A minibinder against bacterial ribonuclease H

The starting design is a 66-residue minibinder that lays its fourth strand along an exposed strand of bacterial ribonuclease H, with its first helix beside the end of a target helix. The structures are models, and every change in binding is a prediction rather than a measurement.

Target sequence: MIEAFTDGACAGNPGPGGWGVLIIDGEARTEIYGGDSATTNNRMELTAAIEALRATSGPLRLYTDSQYVKNGITAWIKGWKRNGWRTADRKPVKNQDLWVTLDEAIVGRSVDWRWVKGHNGHPENERADALARAGLASIAA

Starting binder: LSIAELMLRLAKEALENGLSPKHYSRRRYSSDDEDFTVSRSGKGKKTTVTVRYRSKNRSTTTILRQ

Predicted structure:
Amino acid sequence: MIEAFTDGACAGNPGPGGWGVLIIDGEARTEIYGGDSATTNNRMELTAAIEALRATSGPLRLYTDSQYVKNGITAWIKGWKRNGWRTADRKPVKNQDLWVTLDEAIVGRSVDWRWVKGHNGHPENERADALARAGLASIAA
Amino acid sequence: LSIAELMLRLAKEALENGLSPKHYSRRRYSSDDEDFTVSRSGKGKKTTVTVRYRSKNRSTTTILRQ
Repeated sequence: MIEAFTDGACAGNPGPGGWGVLIIDGEARTEIYGGDSATTNNRMELTAAIEALRATSGPLRLYTDSQYVKNGITAWIKGWKRNGWRTADRKPVKNQDLWVTLDEAIVGRSVDWRWVKGHNGHPENERADALARAGLASIAA
Repeated sequence: LSIAELMLRLAKEALENGLSPKHYSRRRYSSDDEDFTVSRSGKGKKTTVTVRYRSKNRSTTTILRQ
């Protein structure tokens, strides 16, 4: 089972941000990060999850500490898809572009979501945070 | 192929080509939009191969340990 640890970081809301992914596949570790000059924390968390899926194929155990991603995956996305990606007051769903991308990346995949507490002391989650901060640093400079 | 699968294949090829660590201590390919390096470190059974690929706005590093 391939494991991916994801995190997002943002210096403001909106502001410069970064995302990070640590992928563990047996003896191999793949570390990915990137930055965005004008974004939000929630967008970086979504981007990290999308990048983890794009960087892998087949079954994936995907870790995130994002309550926003958790709520979307477990509670909101079914309703959004039925309602054409609109809220109850008929406004477009915030971050619809990334939610649609994430939904499409999940198609045909077995994704084992692991919802974790931030700063939980687990080395892999801490590394994903460090990668997200590296992505932020690459843009904020 | 996914990026992690491609990077792992490159790392395994670098490890498996039967070359000593010094043959792969540093290899580099660059263009305007991309930067690719392969390095090998360690000795004996503690050999580590590192493949780095950087493109616009992102960095990918795969580390394969013997």

Binder residues Ser59, Thr61 and Ile63 form backbone hydrogen bonds with the target's Tyr33, Glu31 and Arg29, respectively. The binder's Arg58 lies against target Trp19 and makes a salt bridge with target Glu51, while its Ser2, Ile3 and Ala4 gather around target Ala55. Each round starts from the parent, the best design so far.

The first round tries R40F, and computed binding barely moves. This position, in the binder's second strand, makes no lasting contact with the target as either arginine or phenylalanine. The swap is not kept.

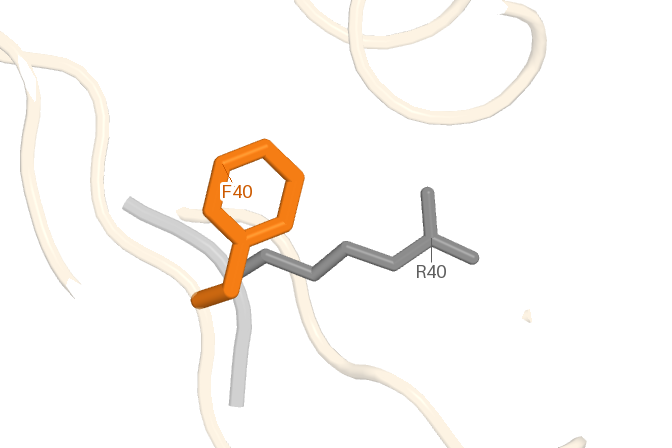
R40F, with no target residue near enough to draw; in the close-ups, old side chains are gray, new ones orange and target residues blue. The close-ups each come from a single predicted structure, whose polar contacts are dashed; some don't hold up in repeat predictions, and the text doesn't count them.

Next comes T61I, which scores below the parent. The backbone bond to target Glu31 survives, and binder Arg58 even gains contact with target Ile32, so the contacts do not explain the decline. Threonine's small, polar side chain may simply suit this spot better, and it stays.

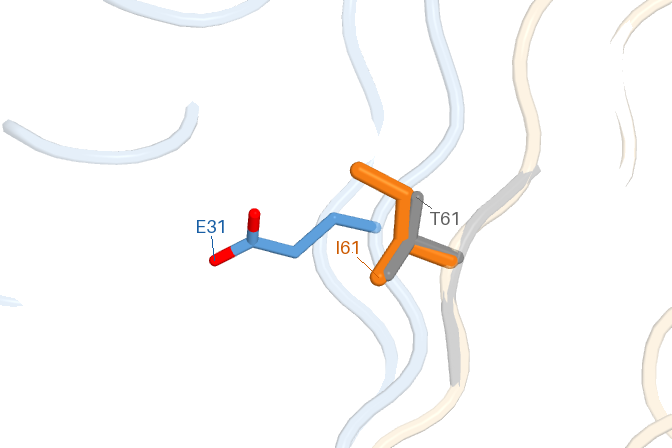
T61I beside target Glu31.

With L8V/S59A/T60N/T61V, the design is far less likely to bind, by the model. No reliable placement emerges, so the new contacts are unknown. In the parent, binder Leu8 grazes target Asp25 and Ala28, while positions 59 to 61 run along target Glu31 to Tyr33. Asparagine favors strands less than threonine does and might loosen that pairing, but no swap can be singled out.

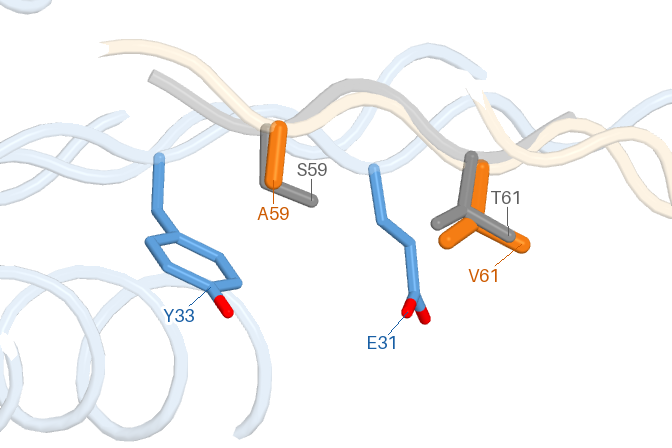
S59A and T61V near target Glu31 and Tyr33, with the variant overlaid on the parent's pose.

The A4F/S59T/I63L/L64Q round has a strongly negative predicted effect. Again the model cannot place the binder with confidence. Phenylalanine may be too bulky where binder Ala4 meets target Ala55, and glutamine replaces a leucine that rested against target Glu27 and Ala28. The other swaps alter residues that pair the strands, so the cause remains open.

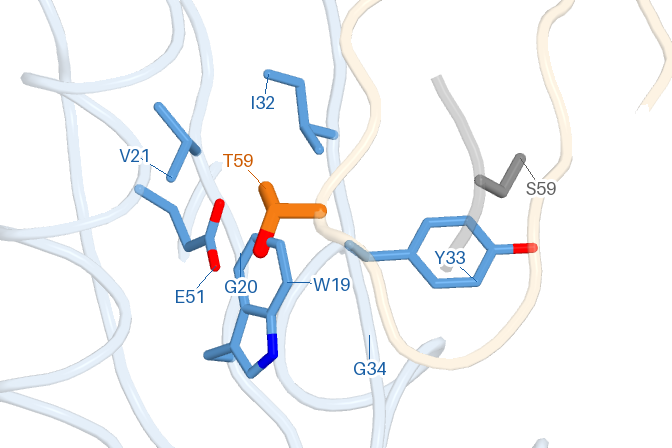
S59T among target residues including Trp19, Ile32, Tyr33 and Glu51, with the variant overlaid on the parent's pose.

E5F, in the first helix, scores level with the parent. The binder's glutamate hydrogen-bonds to target Ser57, whereas the phenylalanine finds no stable partner. That bond appears to contribute little, perhaps because water competes for it. The starting design remains the parent.

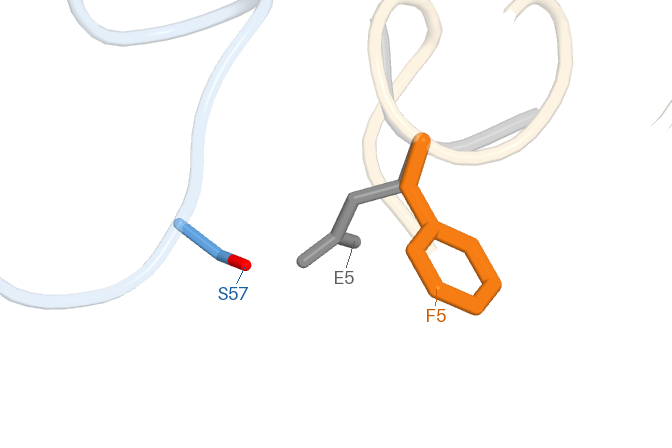
E5F near target Ser57.

S2I is expected to help. In the binder's opening loop, serine donates a hydrogen bond to the backbone of target Ala55 and touches Ala55 and Thr56. Isoleucine gives up the bond and settles against target Thr56 and Ser57. Covering this surface with a nonpolar side chain plausibly outweighs the lost bond, and the variant becomes the parent.

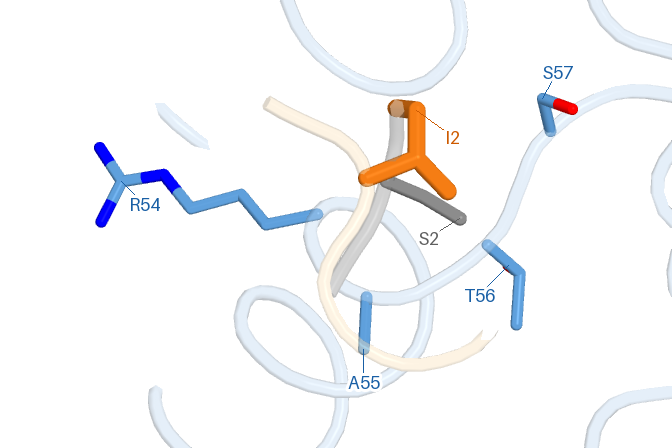
S2I beside target Arg54, Ala55, Thr56 and Ser57.

After L1I/I3R/L8A, computed binding goes down. Binder Arg3 hydrogen-bonds to the backbone of target Arg54 and Thr56, replacing isoleucine's contact with Ala55. Ala8 only just reaches target Ala28, which leucine sat against, and position 1 loses its faint touch on Arg54. Elsewhere, binder Ala4 and Arg58 gain contacts, but Ile2 leaves target Thr56 and Asn57 leaves target Ile139. The new polar bonds may not repay the lost packing, and the set is dropped.

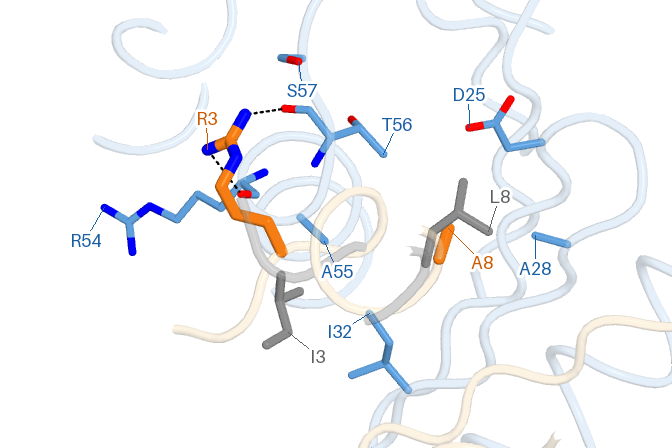
I3R and L8A with nearby target residues, including Ala28, Arg54, Ala55 and Thr56.

The I2S/A14V/S59F round scores above the parent. Binder Phe59 keeps the backbone bond and packing with target Tyr33, and also reaches target Ser138. An aromatic ring could cover this surface more fully than serine, making it the likeliest contributor, though it is not tested alone. The restored Ser2 bonds to target Ala55 again, and Val14 is off the interface. The first helix trades contacts too: Glu5 gains some with target Ala55 to Ser57, while Ile3 and Ala4 lose some with Ala55. All three swaps carry forward.

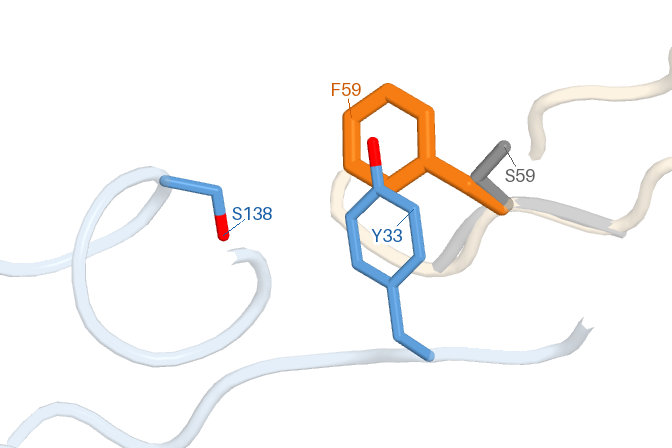
S59F with target Tyr33 and Ser138.

E5W/L8M/R58L/F59L is expected to hurt badly. The model finds no dependable arrangement for the pair. The set removes the binder's ring at position 59 and changes helix residues that touched target Ala28 and Ala55 to Ser57. Leucine at binder position 58 also cannot form a salt bridge with target Glu51, a plausible but unproven cause.

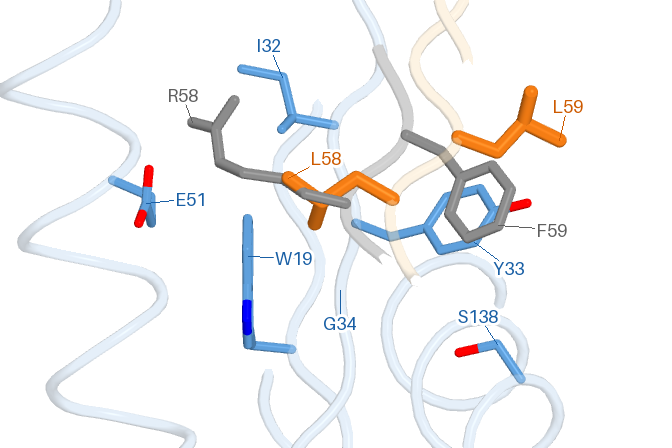
F59L and R58L near target Trp19, Tyr33, Glu51 and Ser138, with the variant overlaid on the parent's pose.

For N57D/F59L/T60V/I63V, computed binding falls sharply. The binder shifts along the target: Val63 now pairs with target Tyr33 instead of Arg29, and Leu59 pairs with Ser37 and touches Ile139. Binder Asp57 loses asparagine's contact with target Ile139, and Val60 only skims the surface. Backbone bonds can form in more than one alignment, so the original side chains may help select the favored one. The parent stands.

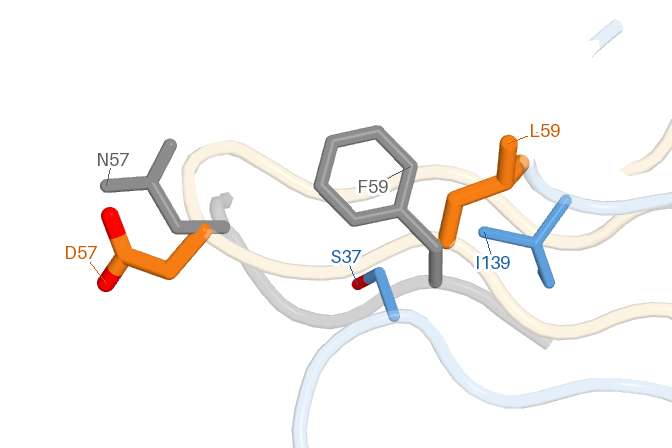
F59L and N57D near target Ser37 and Ile139, with the parent overlaid on the new pose.

A4L/E5L/L8K/I63H scores far below the parent. Some new contacts look attractive: binder Leu4 adds target Ile32, Lys8 trades packing against Ala28 for a salt bridge with Asp25, and His63 keeps the backbone bond to Arg29. However, binder Leu5 and Ser2 lose their hold around target Ala55. The larger leucine at position 4 might displace the helix, but the contacts do not settle the cause, and nothing is kept.

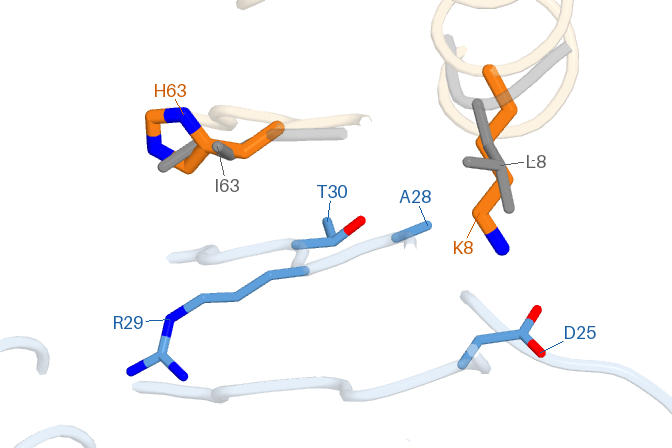
I63H and L8K near target Asp25, Ala28, Arg29 and Thr30.

With A4V/L15M/T62V/I63T, the predicted effect is positive. Binder Val4 touches target Thr30 as well as Ala55, and Val62 replaces a hydrogen bond to Thr30 with packing. The two valines may form a snug nonpolar patch around that threonine's methyl group. Binder Thr63 keeps the backbone bond to target Arg29, and Arg65 extends the strand pairing to target Glu27. Met15 stays clear of the target, and binder Ser2 and Glu5 lose contact with Ala55. The credit belongs to the whole set, which becomes the parent.

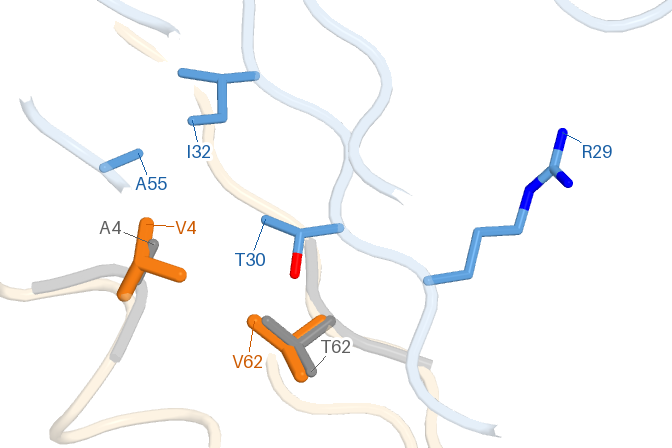
A4V and T62V with target Arg29, Thr30, Ile32 and Ala55.

S2D/R58M/L64W makes the design much less likely to bind, by the model. Binder Asp2 forms a salt bridge with target Arg54 but comes close to the similarly charged Glu51. Met58 loses both target Trp19 and Glu51, and Trp64 lies against target Thr30 instead of Glu27 and Ala28. Binder Val4 also loses Thr30. Charge repulsion, the missing arginine and tryptophan's bulk could each contribute, and the set is discarded.

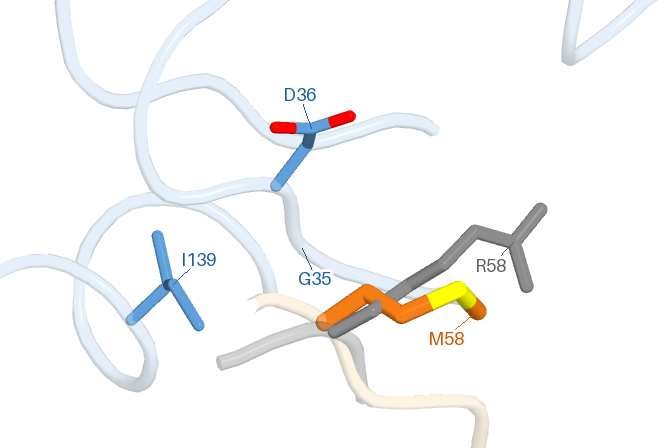
R58M near target Gly35, Asp36 and Ile139, with the parent overlaid on the new pose.

R58P, on its own, sends computed binding steeply down. The binder's proline touches target Asp36, with no contact to Trp19 or Glu51. Arginine offers a long stem for the tryptophan ring and a positive tip for the glutamate, and every variant lacking it fares badly. Proline can also distort a strand, so the loss may reflect backbone shape as well as chemistry. Arg58 stays.

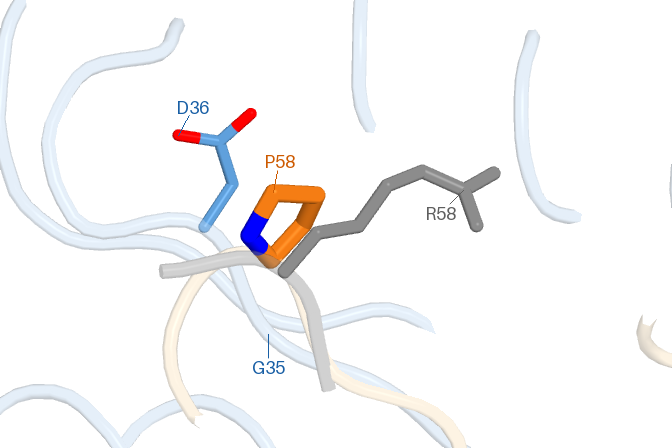
R58P near target Gly35 and Asp36, with the parent overlaid on the new pose.

I3L/S25I/F59M/T60I leaves computed binding about unchanged. Binder Met59 holds target Tyr33 but misses Ser138, while Ile60 rests against target Ile32, which threonine only brushed. Binder Leu3 and Ile25 make no stable contact. Gains and losses may cancel, and a ring at position 59 is apparently not essential. The parent is retained.

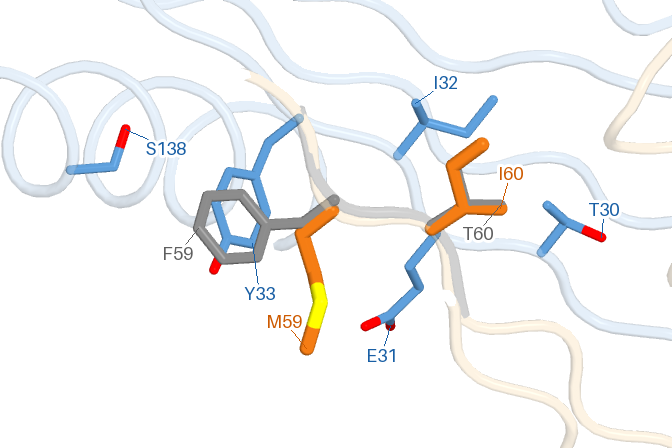
F59M and T60I along target Thr30 to Tyr33 and near Ser138.

R9E, in the first helix, has a roughly neutral predicted effect. Neither side chain engages the target, which probably explains why reversing the charge matters so little. Binder Ser2 and Glu5 regain bonds to the target's backbone without any clear benefit, and the swap is not adopted.

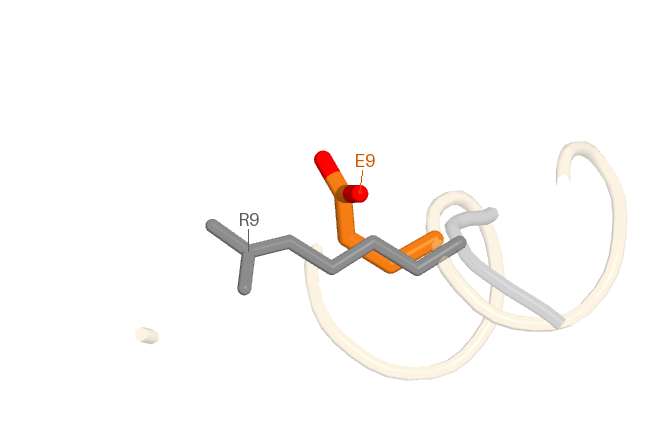
R9E, with no target residue near enough to draw.

The best design overall comes from the A4V/L15M/T62V/I63T round and also inherits A14V/S59F. It scores far above the start, and its modelled interface is confident.

Final binder: LSIVELMLRLAKEVMENGLSPKHYSRRRYSSDDEDFTVSRSGKGKKTTVTVRYRSKNRFTTVTLRQ

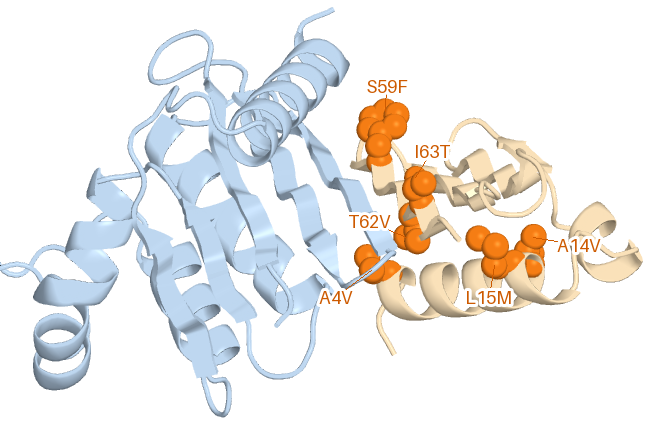
The final complex, with the target pale blue, the binder pale orange and side chains that differ from the start as orange spheres.

The predictions favor a binder strand whose positions 59, 61, 63 and 65 pair through the backbone with target Tyr33, Glu31, Arg29 and Glu27. They favor arginine at binder position 58, against target Trp19 and Glu51, and threonine over isoleucine at 61. With less certainty, since these were changed in groups, they favor phenylalanine or perhaps methionine at 59 over target Tyr33, and compact valines at 4 and 62 around target Thr30. Asn57 and Leu64 are worth keeping on the binder for their contacts with target Ile139 and Ala28.

By the same predictions, avoid proline at binder position 58, and be wary of any other loss of that arginine, of large side chains at 4 or 64, and of negative charge near target Glu51. Swaps at binder positions off the interface, such as 9 and 40, are expected to do little.